Client: The site on my target, an Xrn1 N-terminal domain-containing protein from Protostomia, puts a strand beside a helix and mixes greasy side chains with charged ones. How does a small binder satisfy backbone hydrogen bonds, nonpolar surface and charge all at once?

The target sequence is: MGVPKFFRYISERYPCLSELVREYQIPEFDNLYLDMNGIIHMCSHPDDGNPHFRITEEKIIKDIFHYIEVLFRMIRPQKLFFMAIDGVAPRAKMNQQRGRRFRSAKDAEKQTNQAIQRGETLPEEARFDSNCITPGTVFMARLHEQLKYLVVDKISNDPLWQQCTIILSGHETPGEGEHKIMDYIRYMRSQPGYDPNTRHCLYGLDADLIMLGLCTHEPHFSLLREEVKFGKKSKRTSVPEETTFFLLHLSLMREYLELEFMPLKDKLKGFEFDLEKIIDDWVCVCLT

The starting 64-residue minibinder is: MSERYRRLVDAVNERAKNMPPVKFEIMRMRREIRGGKLYNVYEVLLILDDGRRLPGPLRVEVPQ

The predicted pose of the binder on its target:
Amino acid sequence: MGVPKFFRYISERYPCLSELVREYQIPEFDNLYLDMNGIIHMCSHPDDGNPHFRITEEKIIKDIFHYIEVLFRMIRPQKLFFMAIDGVAPRAKMNQQRGRRFRSAKDAEKQTNQAIQRGETLPEEARFDSNCITPGTVFMARLHEQLKYLVVDKISNDPLWQQCTIILSGHETPGEGEHKIMDYIRYMRSQPGYDPNTRHCLYGLDADLIMLGLCTHEPHFSLLREEVKFGKKSKRTSVPEETTFFLLHLSLMREYLELEFMPLKDKLKGFEFDLEKIIDDWVCVCLT
Amino acid sequence: MSERYRRLVDAVNERAKNMPPVKFEIMRMRREIRGGKLYNVYEVLLILDDGRRLPGPLRVEVPQ
């Protein structure tokens, strides 16, 4: 059973796992981790089917900054704010990225040709090339420089940001953003004086984040996600004020997984029942 | 460039004044109170103009 099908199964069986984010009803968190690639992707509008649409790099960056600021104000982390951007990939991943760039360019050309065939007049400005959000591009280097300006401004002038240690793990640090986050959590767990009751909030769109979060074995771990709306004409927005957010509580998911495995516990004569080891084995099967 | 970012750049350049020209990345930052005074504390990774990264990070403290 793959991760999306399993998550759907558990969510339908236990609907209390996801909590609507509402003003005055947000739990307190110590750490907020952003997997930035979802925000960057959304604000760049790469899947826009409109060949008339134009957006500047300045607008994309401003929209990214605004989204970050809204997420920060929503969660108000008290100890750590960690921003992770995909770094330069190994050679095998670079070949996959080249294939994506070719396909995206071909799709954009097809949309343009279809509009011309319909007799439409397109704007003169160049369309933003969504392949520019690939690690190692000039756009991503520009974004990283602007993020340095943002975080220095915020730590200097914003009392909410001043409560936190801020980490910016940008494109010059290798690795996928989600894995850089997990590596840092493992690092923190290994340090003397680590608080085992640390309350983690992870924002990201990748379906694998559920399994990665469970593998942290942290007792207080929640995922922040946007509501997915269906339909071609449904509102799709990079405007966070128009977005509904949910928290998925992995601590509750662990409790429900324990209930699903309770019959196995009664059958383990002479063997120790270890929920965390069972979760690791289950995660290994699901990720293969 | 904001005044606050310029102060960081100046502090990094002072710490690196006896080195080849360098750039930096900000790895970590936090505000600290030391002896009743406020500081922004940055951990930076120095990058030579040929792209090599020096072992790090370098701790840079900027008074507020």

Consultant: We can examine that through substitutions, comparing each round with the current lead. All the structures and binding effects here are predicted by computation, not measured in a laboratory. In the starting model, the binder's first strand pairs with the target's strand at I166 and L168, while its first helix rests against the target helix carrying K148, Y149 and V152.

Client: I'm thinking about R to Y at position 28 of the binder. Is it worth it?

Consultant: Probably not; binding is predicted to fall. R28, on the first strand, lies against the target's T165 and I167 and hydrogen-bonds to its Y184. Tyrosine keeps only T165. The binder's M27 also loses its backbone bond to target L168, and its E25 trades target H144 for G170 and T173. The rigid ring seems to unsettle the strand pairing, so the starting design stays.

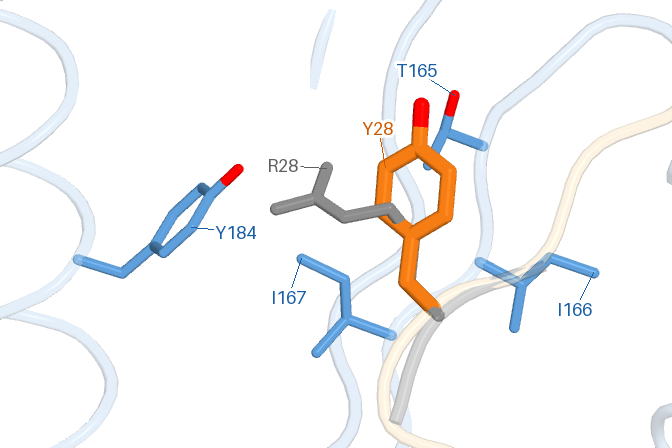
R to Y at binder position 28 near target T165, I167 and Y184, with the old side chain gray, the new one orange and target residues blue. In every panel, a dashed line is a polar contact in that particular model; a bond that most other predictions lack is treated as absent in the text.

Client: Does R to P at position 30 improve binding?

Consultant: No, a large regression is predicted. R30 rests on the target's T165, but with proline no reliable pose emerges. Proline lacks a backbone NH and restricts the chain's shape, so it probably distorts the pairing strand.

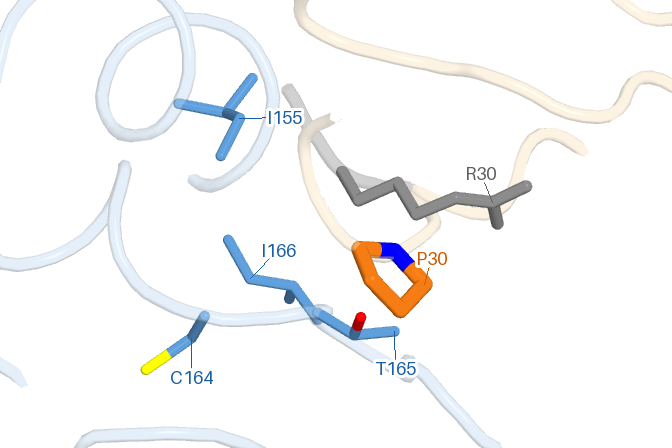
R to P at position 30, with the variant laid onto the earlier pose near target I155, T165 and I166.

Client: How should E to D at position 25 rank against the current lead?

Consultant: Far above it in predicted binding, so it is carried forward. Both acids touch and hydrogen-bond to the target's H144 from the first strand. Glutamate, however, also brings its negative charge near the target's E145 and E172. Aspartate is one methylene shorter and appears to keep the bond while escaping that repulsion.

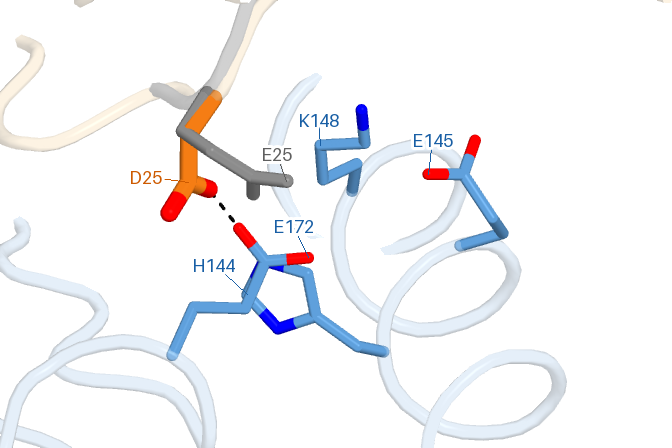
E to D at position 25, with target H144, E145, K148 and E172.

Client: Does binding get worse or better with Y to Q at position 5?

Consultant: Much worse, the predictions say. Y5, in the first helix, lies across the target's K148, Y149 and V152. With glutamine, the complex cannot be modelled with confidence. A flexible polar amide is presumably a poor replacement for a broad ring on that largely nonpolar surface.

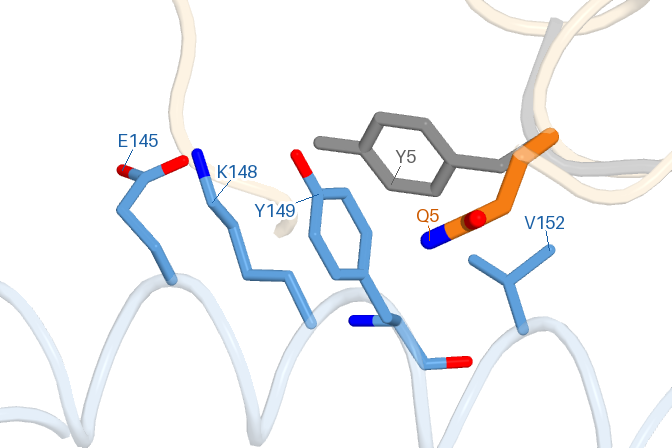
Y to Q at position 5, with the variant laid onto the earlier pose near target K148, Y149 and V152.

Client: Would D to V at position 25 be worthwhile?

Consultant: Probably not; a steep fall in binding is predicted. Valine cannot make aspartate's side-chain hydrogen bond to the target's H144. The binder adopts a different pose, in which V25 pairs through its backbone with target L168. Removing the charge is evidently not enough, and the bond to H144 may help set the strand's alignment. D25 stays.

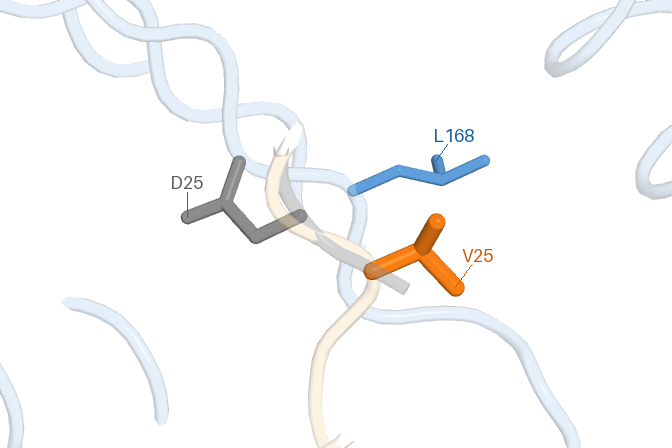
D to V at position 25, with the old binder laid onto the new pose near target L168.

Client: Is R to M at position 53 an improvement?

Consultant: No; predicted binding is neither better nor worse. R53, in a binder loop, forms a salt bridge with the target's E172, which methionine only grazes. The binder's D25 also ends up near that acid. The bridge seems to add little overall, perhaps because water competes for it. The current lead keeps R53.

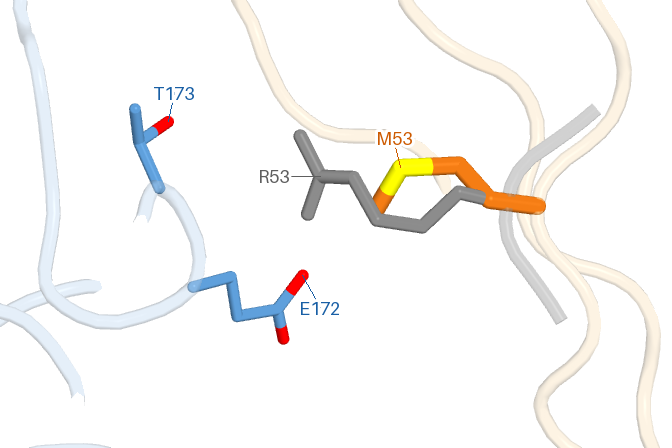
R to M at position 53, with target E172 and T173.

Client: Where does R to K at position 28, together with R to A at position 30, rank?

Consultant: Level with the current lead in predicted binding, so neither is adopted. K28 still lies on the target's T165 and I167 but gives up the hydrogen bond to Y184, and A30 still touches T165. This suggests that tyrosine's trouble at position 28 goes beyond losing that bond, though paired substitutions can mask each other.

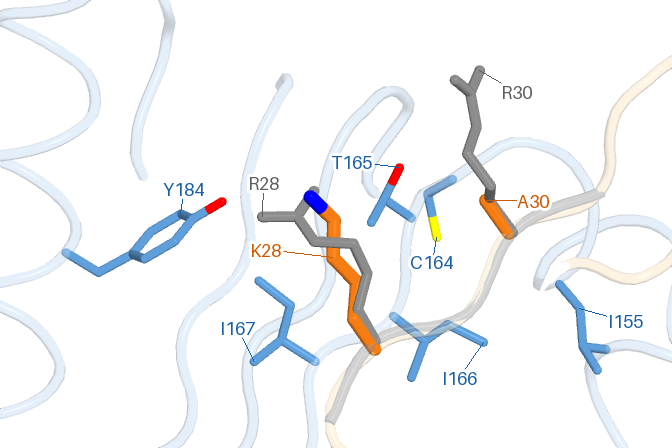
R to K at position 28 and R to A at position 30, with target T165, I167 and Y184.

Client: Is binding better or worse with R to P at position 4?

Consultant: Better, according to the prediction, and P4 joins the current lead. Both residues rest on the target's S156, so the contacts don't explain the gain. Proline is often comfortable at the start of a helix and might steady this one, but that is conjecture.

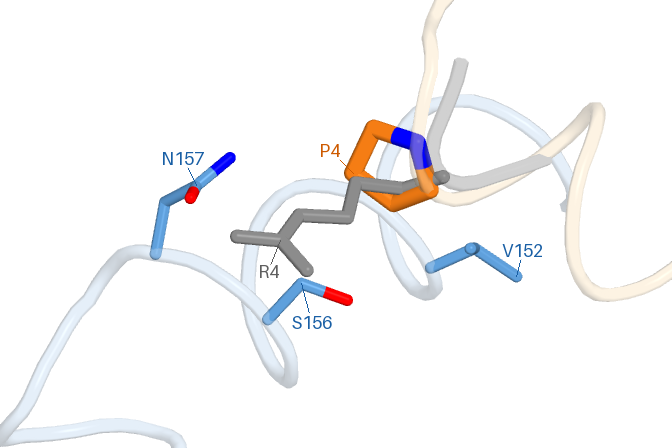
R to P at position 4, with target V152, S156 and N157.

Client: I'm considering M to H at position 29. Is that worth making?

Consultant: Probably not; binding is predicted to drop sharply. M29 pairs its backbone with the target's I166 and tucks its side chain among V151, I155 and I166. Histidine yields no dependable pose. A stiff polar ring probably fits badly in that greasy hollow.

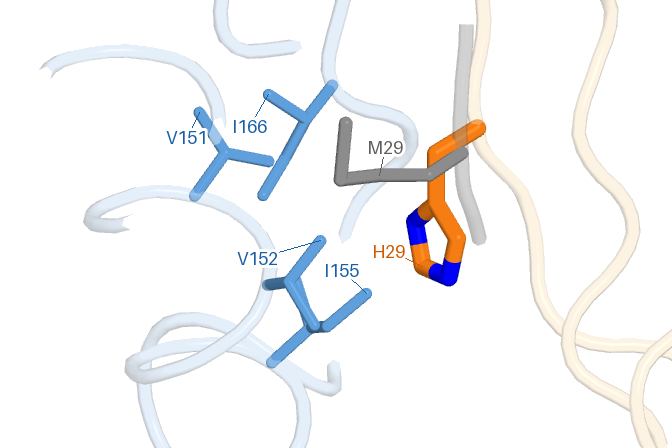
M to H at position 29, with target V151, V152, I155 and I166.

Client: Does R to W at position 31 make for better binding?

Consultant: No, a regression is predicted. R31, further along the first strand, hydrogen-bonds to the backbone of the target's I155 and S156 and touches Q162. Tryptophan leans on I155 and Q162 but loses those bonds, and the binder's M29 loses contact with I155. A new bond from binder Q64 to the backbone of target S156 apparently doesn't compensate. Arginine likely suits the exposed carbonyls at this helix end, and it stays.

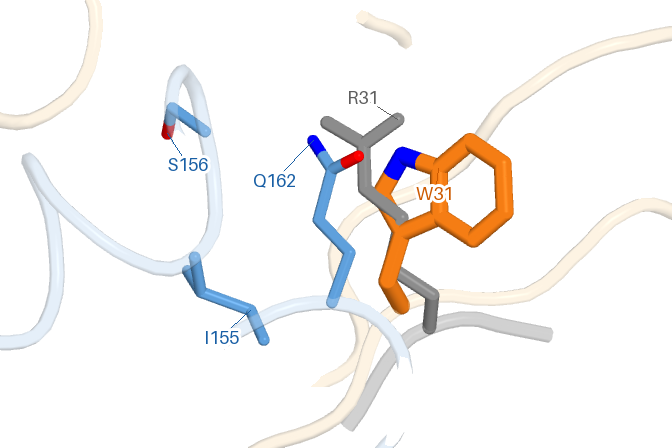
R to W at position 31, with target I155, S156 and Q162.

Client: How does L to F at position 8, combined with M to V at position 27, compare with the current lead?

Consultant: It ranks below it in predicted binding. In the helix, F8 settles against the target's V152, which leucine hardly reaches. On the strand, V27 loses methionine's backbone pairing with target L168 and only skims I166, I167 and L168. The lost pairing is a plausible cause, but the two effects cannot be separated. Neither substitution is kept.

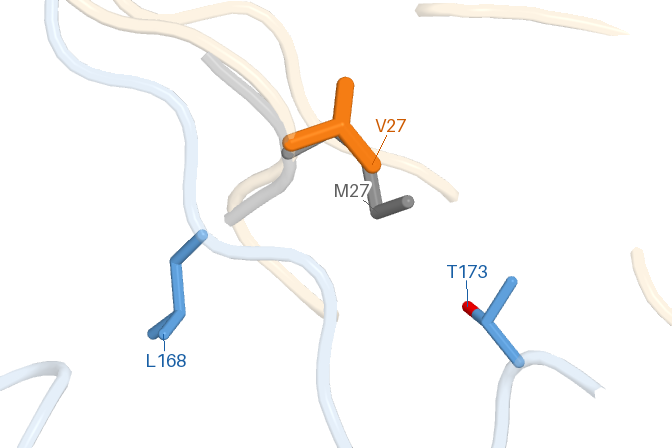
M to V at position 27, with target L168 and T173.

Client: Which way does binding go with M to R at position 29?

Consultant: It is expected to get far worse. Methionine's contacts with the target's V151, I155 and I166 give way to a model with no trustworthy pose. As with histidine, the likely cost is forcing a large polar group, here a charged one, among nonpolar side chains.

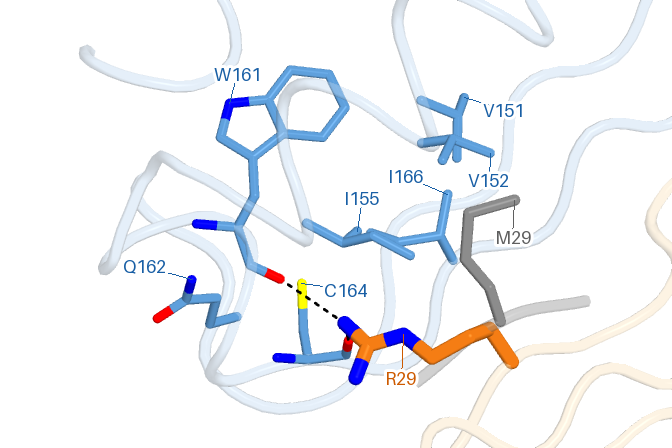
M to R at position 29, with target V151, I155, I166 and neighbouring residues.

Client: What about I to V at position 26 with R to K at position 30? Are they worth it?

Consultant: Not for binding; no real change is expected. I26 sits against the target's K148, whereas the shorter valine only brushes K148 and L168. K30 touches target T165 just as arginine does. Both strand positions seem to tolerate conservative changes, and the current lead stands.

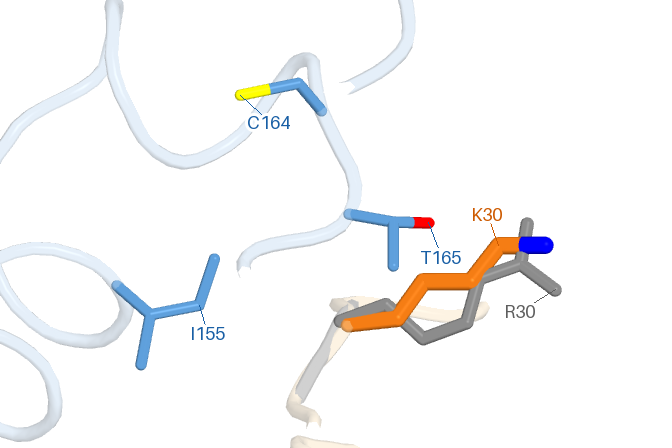
R to K at position 30, with target I155, C164 and T165.

Client: Does Y to H at position 5 represent an improvement?

Consultant: No, it is a predicted regression. Histidine keeps tyrosine's contacts with the target's Y149 and V152 but loses K148. The setback is smaller than with glutamine, which suggests that a ring helps here and that the larger one covers the patch better. Y5 stays.

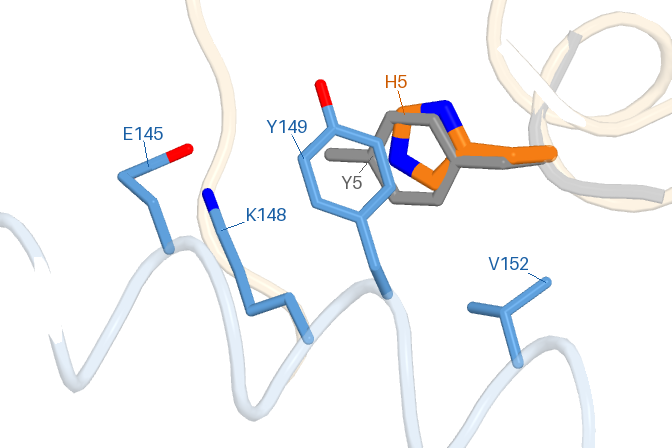
Y to H at position 5, with target K148, Y149 and V152.

Client: How should M to L at position 27, together with M to A at position 29, be ranked?

Consultant: Above the current lead in predicted binding, and both are carried forward. L27 keeps the backbone pairing with the target's L168, and A29 keeps it with I166, although methionine's packing against V151, I155 and I166 is gone. The contacts don't account for the gain, and neither substitution can take sole credit. Filling that hollow appears optional, so histidine and arginine probably suffer from what they put into it.

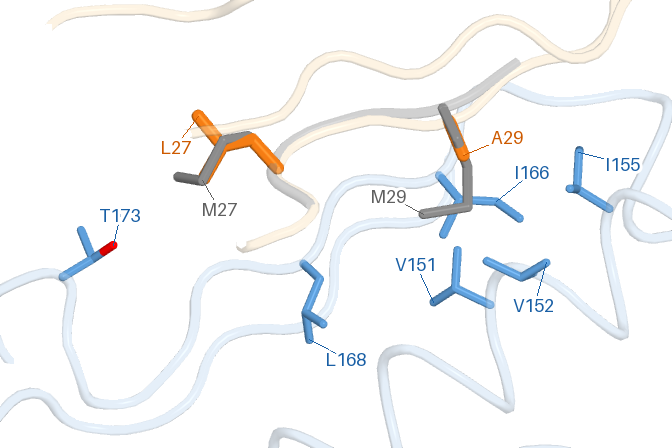
M to L at position 27 and M to A at position 29, with target V151, I155, I166 and L168.

Client: Which design comes out best overall?

Consultant: The one from that round, which carries P4, D25, L27 and A29. It is predicted to bind far better than the starting design, and its interface is modelled with confidence.

Its sequence is: MSEPYRRLVDAVNERAKNMPPVKFDILRARREIRGGKLYNVYEVLLILDDGRRLPGPLRVEVPQ

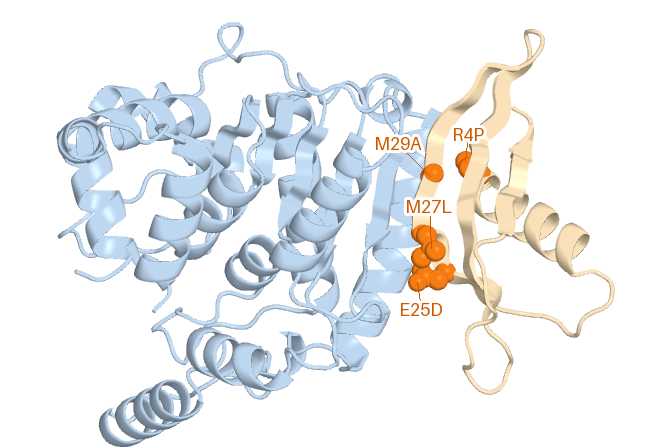
The whole final complex, with the target pale blue, the binder pale orange and the side chains that differ from the start as orange spheres.

Client: So what does this target want from a binder?

Consultant: The predictions favor a strand whose positions 27 and 29 pair with the target's L168 and I166, best served here by leucine and alanine together. They favor a short acid at binder position 25 to reach target H144 while avoiding E145 and E172, and arginine at 31 for the backbone at target I155. In the binder's helix, they favor tyrosine at 5, across target K148, Y149 and V152, and proline at 4.

Position 28 appears to suit a long, flexible basic residue, while 26, 30 and 53 allow some latitude. The models argue against proline at 30, large polar or charged groups at 29, tyrosine at 28, tryptophan at 31, valine at 25 and smaller polar replacements at 5.